Target: DUF2017 domain-containing protein from Actinopolymorpha.

Target sequence: MSNDLPNILYEYIGRVVVKAAELERALAEVYTTLTLGPPDGTTEEDERRAFVKTWASRPGTLMAAEMQKPDAGVPDHRRDEFDEYLSEVTTALEFRHGVAHSVWLQVEDTLWGTRYPRKSSNGQGNRTSGVAHVGETEATLMEQVATLSWLIHWAYIWLGRFEAEWLSGRLPVRPQPGDEATS

Starting minibinder sequence: SVKAKIGLYYFFKLHGVSDRSPVFQKLQSELKAAGVDLDDLEKALEEAKKKYTDEELTKIFKEMMA

Modelled complex:
């Protein structure tokens, strides 16, 4: 059993990490648009930028959970489709977590990652412990990089859709900070 | 790359992103700055929609954006 990974496998592990970070940055723009509106909207640019910066440094799975809440501002007619997208995002980012926090060994053509599983929170008191093994190949890592890239492109679609919803239903005349007009 | 940005342009159009959307306007400006004629892209998309389903087009655009 070799303890050294081939350079190409380190490269694909790194690509998973980089692409996941890019996805999280795109999600921060989506979340900010749902919360404060698009750039050049009624929200002060400095306030909007600070919000984006804050959420871009948070886990993307946290943002996905926040956007699944009923009060997140997601239009009703987009709710189900967006929730499915957010579920796929969560799955992909949990894969990145597993890749980034595992000890990796190569056995033939398969990478085996080990990490401690998290405690179950299903509400029935079930608890799992022990070392979880994740078998990966170069091909599965490449597929995950492609999946993350696809999710990034969809994040831009969602960003554009929510910007359009804002413009159609929430005109640029929304109150500035400090002169809020009640509806 | 310009090819990837053209793929993303088509992806936005196929999935109904408004031309008024700031993220789409930024993409359009970047394509214009690169010398791309957006009217030519629109004509090409209209012709492609005569030949391909939305699912087939999505796959083509995914490959362009890769």
């Amino acid at each position: 059993m070799s303890n050294d990974l081939p350079n190409i496998l380190y490269e694909y592990i790194g690509r998973v990490v980089v692409k996941a970070a890019e996805l999280e940055r795109a999600l921060a723009e989506v979340y900010t648009t749902l919360t404060l509106g698009p750039p050049d909207g009624t929200t002060e640019e400095d306030e909007r930028r600070a919000f984006v910066k804050t959420w871009a440094s948070r886990p993307g799975t946290l943002m996905a959970a926040e956007m699944q809440k009923p009060d997140a501002g997601v239009p009703d007619h987009r709710r189900d489709e967006f929730d499915e997208y957010l579920s796929e995002v969560t799955t992909a980012l949990e894969f990145r977590h597993g890749v980034a926090h595992s000890v990796w060994l190569q056995v033939e053509d398969t990478l085996w990652g080990t990490r401690y599983p998290r405690k179950s929170s299903n509400g029935q008191g079930n608890r799992t412990s022990g070392v979880a093994h994740v078998g990966e190949t170069e091909a599965t890592l490449m597929e995950q990089v492609a999946t993350l890239s696809w999710l990034i492109h969809w994040a831009y679609i969602w960003l554009g859709r929510f910007e359009a919803e804002w413009l159609s239903g929430r005109l640029p005349v929304r109150p500035q900070p400090g002169d809020e007009a009640t509806s | 790359s310009v090819k990837a940005k053209i793929g993303l342009y088509y992806f936005f159009k196929l999935h109904g992103v408004s031309d008024r959307s700031p993220v789409f306007q930024k993409l359009q400006s970047e394509l214009k700055a690169a010398g791309v004629d957006l009217d030519d892209l629109e004509k090409a998309l209209e012709e492609a929609k005569k030949k391909y389903t939305d699912e087939e087009l999505t796959k083509i655009f995914k490959e362009m954006m890769a």

All structures and effects on binding are a prediction model's estimates, not measurements.

## Step 1: R20P/S21H

The model says R20P/S21H greatly weakens the interface. In the starting design, our baseline, binder loop residue R20 rests against target L167, while S21 touches target G160 and hydrogen-bonds to E163. The variant cannot be placed reliably. Proline may distort the loop, or histidine may crowd it; the pair does not separate these possibilities.

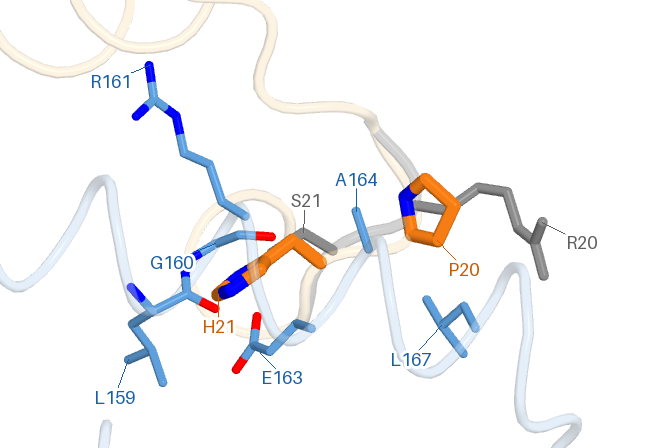
R20P/S21H laid onto the baseline pose, with old side chains gray, new ones orange and target residues, including G160, E163 and L167, blue. The close-ups each come from a single predicted structure, whose polar contacts are dashed; the description keeps to bonds found in a majority of the models.

## Step 2: L8M/V23Y

Predicted effect of L8M/V23Y on affinity: strongly detrimental. Binder L8, in helix 1, only grazes target Y156. Binder V23, in helix 2, sits against target L159 and E163, and its backbone hydrogen-bonds to E163. With no trustworthy pose for the variant, the loss cannot be traced to either mutation.

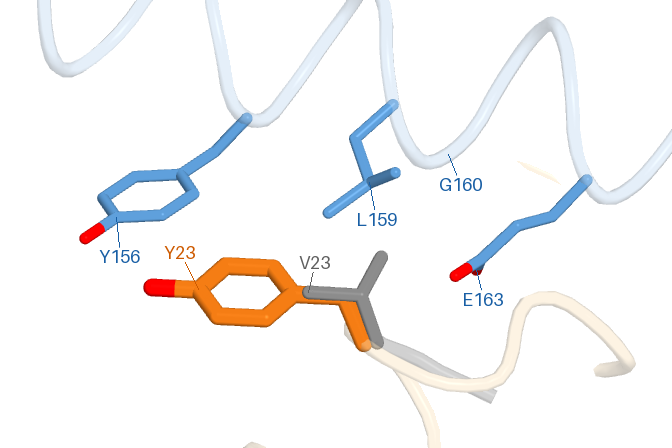
V23Y from the double mutant, laid onto the baseline pose near target L159 and E163.

## Step 3: V23Y

One would expect V23Y alone to bind more weakly than the baseline. The pose is again uncertain, though the penalty is smaller than with L8M included. Tyrosine is therefore costly by itself, perhaps because its ring is too large for valine's place beside target L159 and E163.

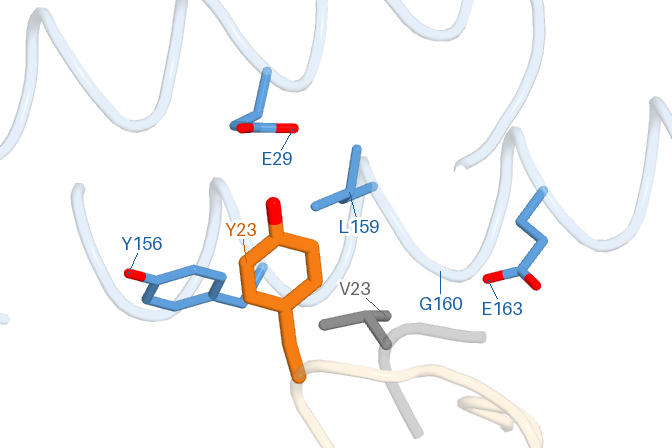
V23Y with target E29, Y156, L159 and E163.

## Step 4: S21D/V23A

With S21D/V23A, binding is likely to be much poorer. Both original binder residues hydrogen-bond to target E163, and the variant has no dependable placement. Aspartate plausibly repels that glutamate, while alanine offers less nonpolar surface to target L159. Either could contribute.

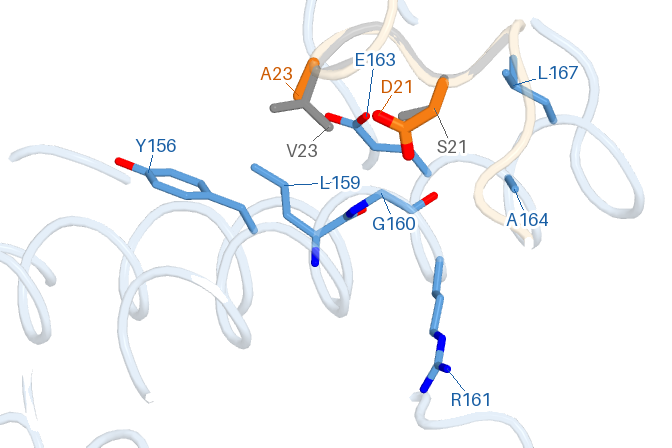
S21D/V23A laid onto the baseline pose near target L159, G160 and E163.

## Step 5: F11M

The model says F11M greatly strengthens the interface. In binder helix 1, F11 contacts target W150, H153, W154 and I157; methionine keeps all but H153. Binder L8 now reaches target I157, binder S18 meets target A164, and binder S21 shifts its hydrogen bond from target E163 to the G160 backbone. A flexible hydrophobic chain may fit between the tryptophans better than a rigid ring, letting the binder settle. F11M joins the baseline.

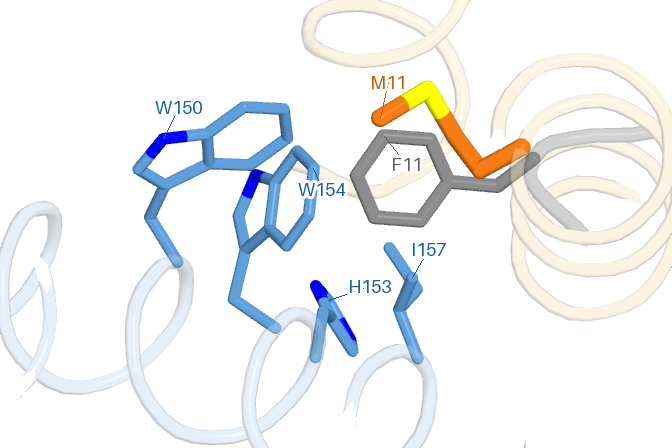
F11M with target W150, H153, W154 and I157.

## Step 6: L8M/R20E

Predicted effect of L8M/R20E on affinity: beneficial. Where binder L8 touches only target I157, M8 also reaches H153 and Y156. In the binder loop, E20 merely brushes target L167, which R20 leaned against. The wider reach of methionine is the likelier source of the gain, but neither mutation is isolated. Both are carried forward alongside F11M.

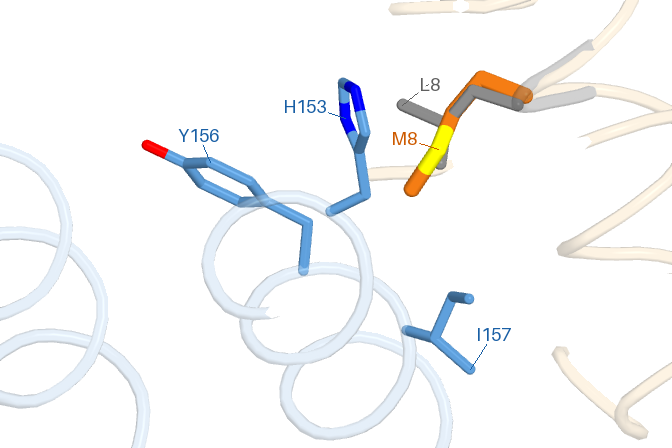
L8M with target H153, Y156 and I157.

## Step 7: P22A

One would expect P22A to bind more weakly than the new baseline. Binder P22, at the start of helix 2, lies against target E163; alanine trades that packing for a backbone hydrogen bond. Binder V17 also shifts from target R161 to I157. The proline ring may be worth more than the new bond, perhaps by steadying the helix start.

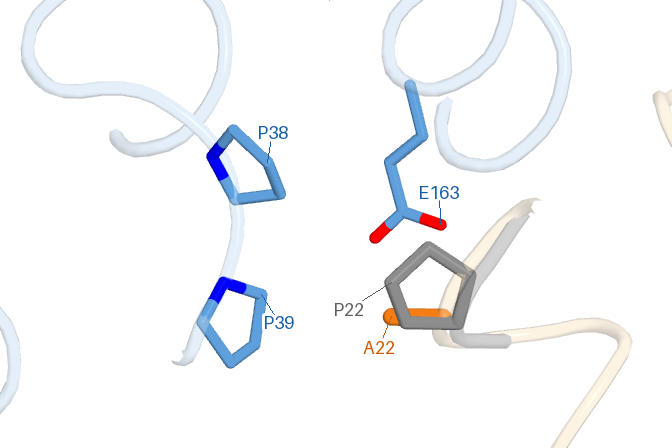
P22A with target P38, P39 and E163.

## Step 8: H15E

If H15E is made, binding is likely to be much poorer. Binder H15, in helix 1, lies against target W154 and hydrogen-bonds through its backbone to R161. Glutamate loses that bond but touches W154, I157 and R161 and forms a salt bridge with the arginine. These seemingly favorable contacts do not explain so large a loss.

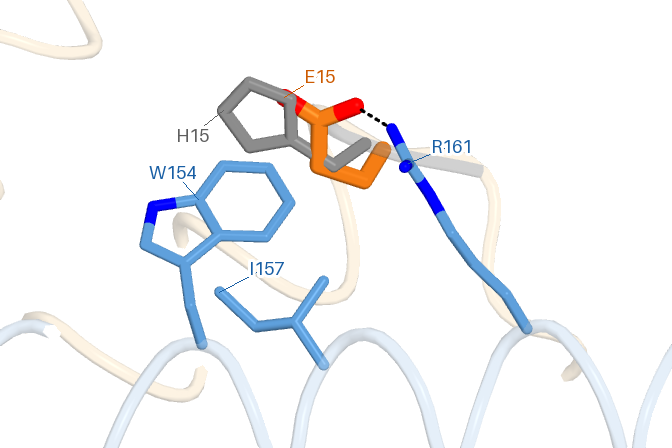
H15E with target W154, I157 and R161.

## Step 9: M11V/H15W

The model says M11V/H15W sharply weakens the interface. Binder M11 and H15 share target W154, with M11 also covering W150 and I157; the variant finds no convincing pose. Valine is shorter and less suited to a helix, while tryptophan adds considerable bulk, so either may spoil the fit.

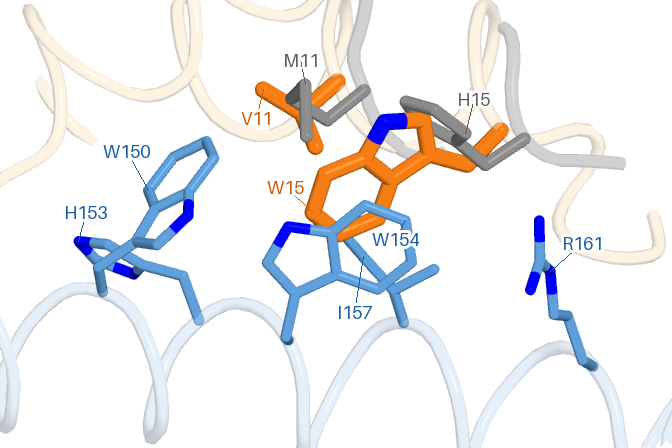
M11V/H15W laid onto the baseline pose near target W150, W154, I157 and R161.

## Step 10: P22L/M65Q

Predicted effect of P22L/M65Q on affinity: strongly detrimental. Binder L22 exchanges proline's packing against target E163 for a backbone hydrogen bond and a contact with target P39. In binder helix 4, Q65 keeps target H153 and hydrogen-bonds to it, but lacks methionine's contact with W150. Binder M8 also loses target I157. The new bonds apparently fail to repay the lost packing, though each mutation's share is unknown.

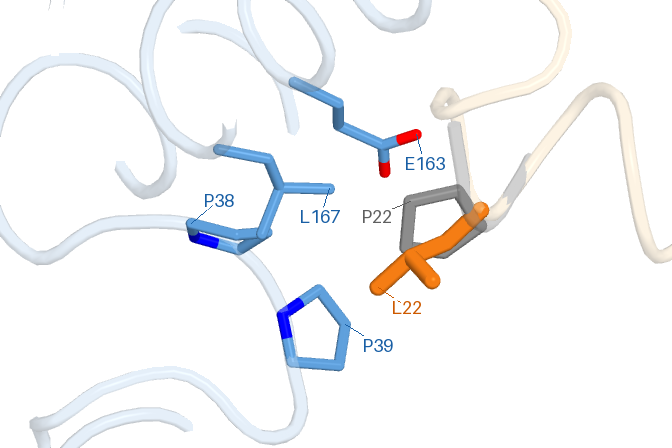
P22L with target P38, P39, E163 and L167.

## Step 11: S21N

One would expect S21N to bind far more weakly than the baseline. In the current baseline, binder S21 hydrogen-bonds to target E163. Asparagine can donate hydrogen bonds too, yet the variant's placement is unreliable. Serine's small size may matter, which would also fit the losses with the pairs containing S21H and S21D.

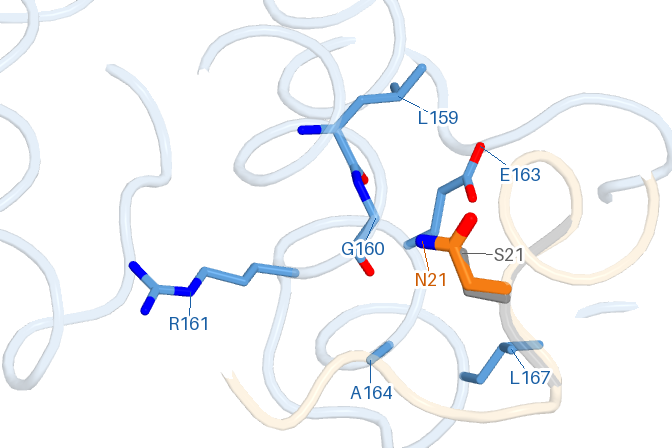
S21N laid onto the baseline pose near target G160, E163 and A164.

## Step 12: V23Y

If V23Y is made on the current baseline, binding is likely to be much poorer. Tyrosine keeps target L159 and hydrogen-bonds to target E29, but gives up valine's packing and backbone bond with E163. Binder M8 loses target Y156, and binder V17 moves from target R161 to I157. As in step 3, excess bulk is a plausible cause.

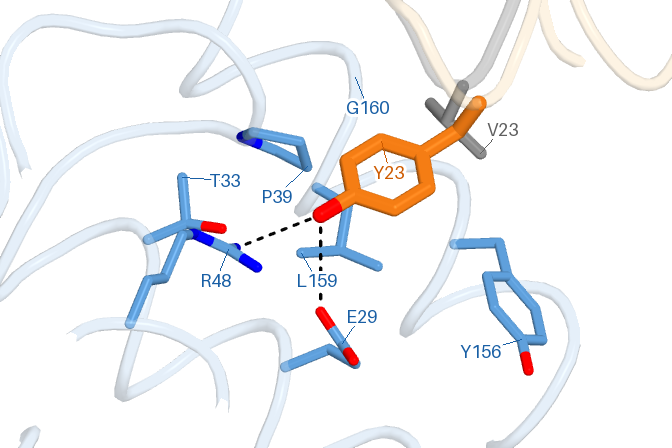
V23Y with target E29, Y156, L159 and G160.

## Step 13: K62Y

The model says K62Y weakens the interface. From binder helix 4, lysine and tyrosine both contact target W150, but in the variant binder M11 and M65 no longer do. The rigid ring may displace neighbors with which a slender lysine shares the tryptophan.

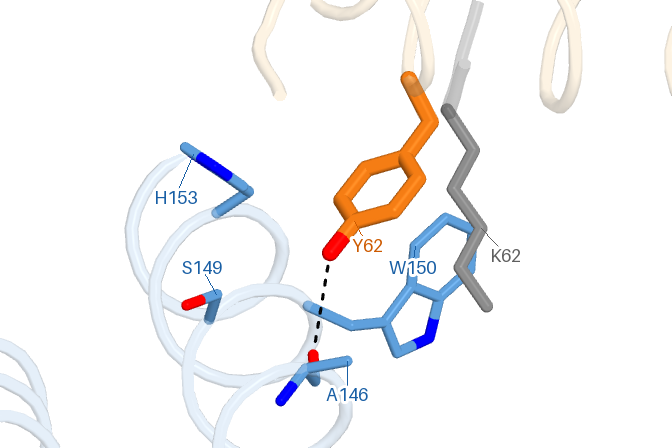
K62Y with target S149, W150 and H153.

## Step 14: F12M

Effect of F12M on affinity: essentially none expected. Binder F12, in helix 1, touches target Y156 and I157. Methionine retains only Y156, and binder M8 loses its own contact with that tyrosine. The site seems to tolerate another large hydrophobic side chain despite the thinner packing. The baseline keeps F12.

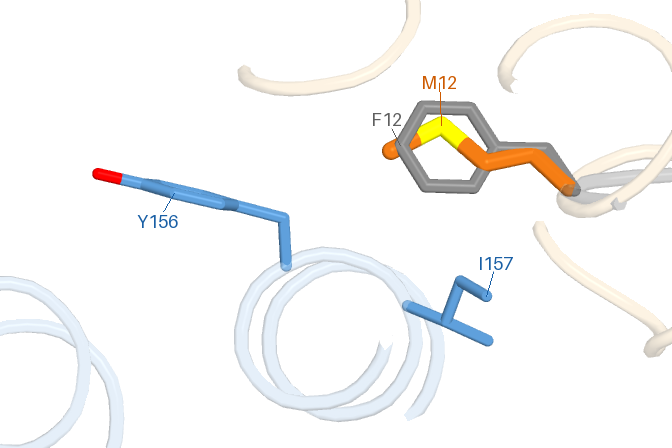
F12M with target Y156 and I157.

## Step 15: V17I/K62D

One would expect V17I/K62D to bind far more weakly than the baseline. Binder I17 preserves valine's loop contacts with target G160 and R161, while binder D62 leaves target W150 and hydrogen-bonds to W154. Binder P22 gains target P39, and binder M65 gains a backbone bond to target H153. However, binder M8 loses target I157, M11 loses target W150, and H15 loses its backbone bond to target R161. Uncovering W150 is a plausible cause, but V17I cannot be cleared.

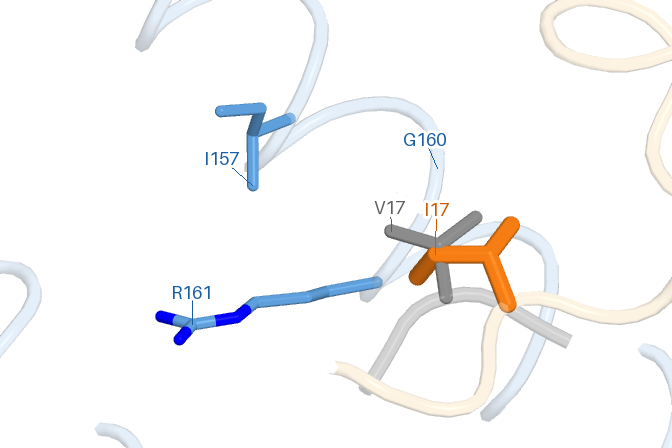
V17I with target I157, G160 and R161.

## Final design

The best design is L8M/F11M/R20E, from step 6. It has a confidently modelled interface and is predicted to bind far better than the start.

Final sequence: SVKAKIGMYYMFKLHGVSDESPVFQKLQSELKAAGVDLDDLEKALEEAKKKYTDEELTKIFKEMMA

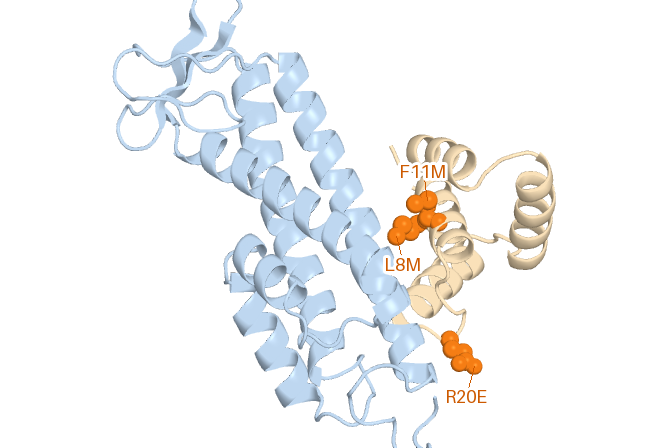
The final complex, with the target pale blue, the binder pale orange and the L8M/F11M/R20E side chains as orange spheres.

## What this target wants

The predictions favor hydrophobic cover over the target's helical patch of W150, H153, W154, Y156 and I157. On binder helix 1, methionine at 11 is the clearest gain, methionine at 8 is supported only together with R20E, and position 12 accepts phenylalanine or methionine. From helix 4, binder T58, K62 and M65 surround target W150, where long, flexible chains at 62 and 65 appear to suit.

Further along, the favored design keeps binder H15 against target W154 and R161, and binder V17 against target G160 and R161. Target E163 is held by compact binder residues: a small hydrogen-bond donor in S21, a rigid ring in P22 and a modest hydrophobe in V23.

The predictions argue against enlarging binder positions 21 or 23, replacing P22, or placing glutamate at 15 or tyrosine at 62. They also caution against judging a mutation by a new hydrogen bond or salt bridge, since several variants gain one and are still predicted to bind more weakly.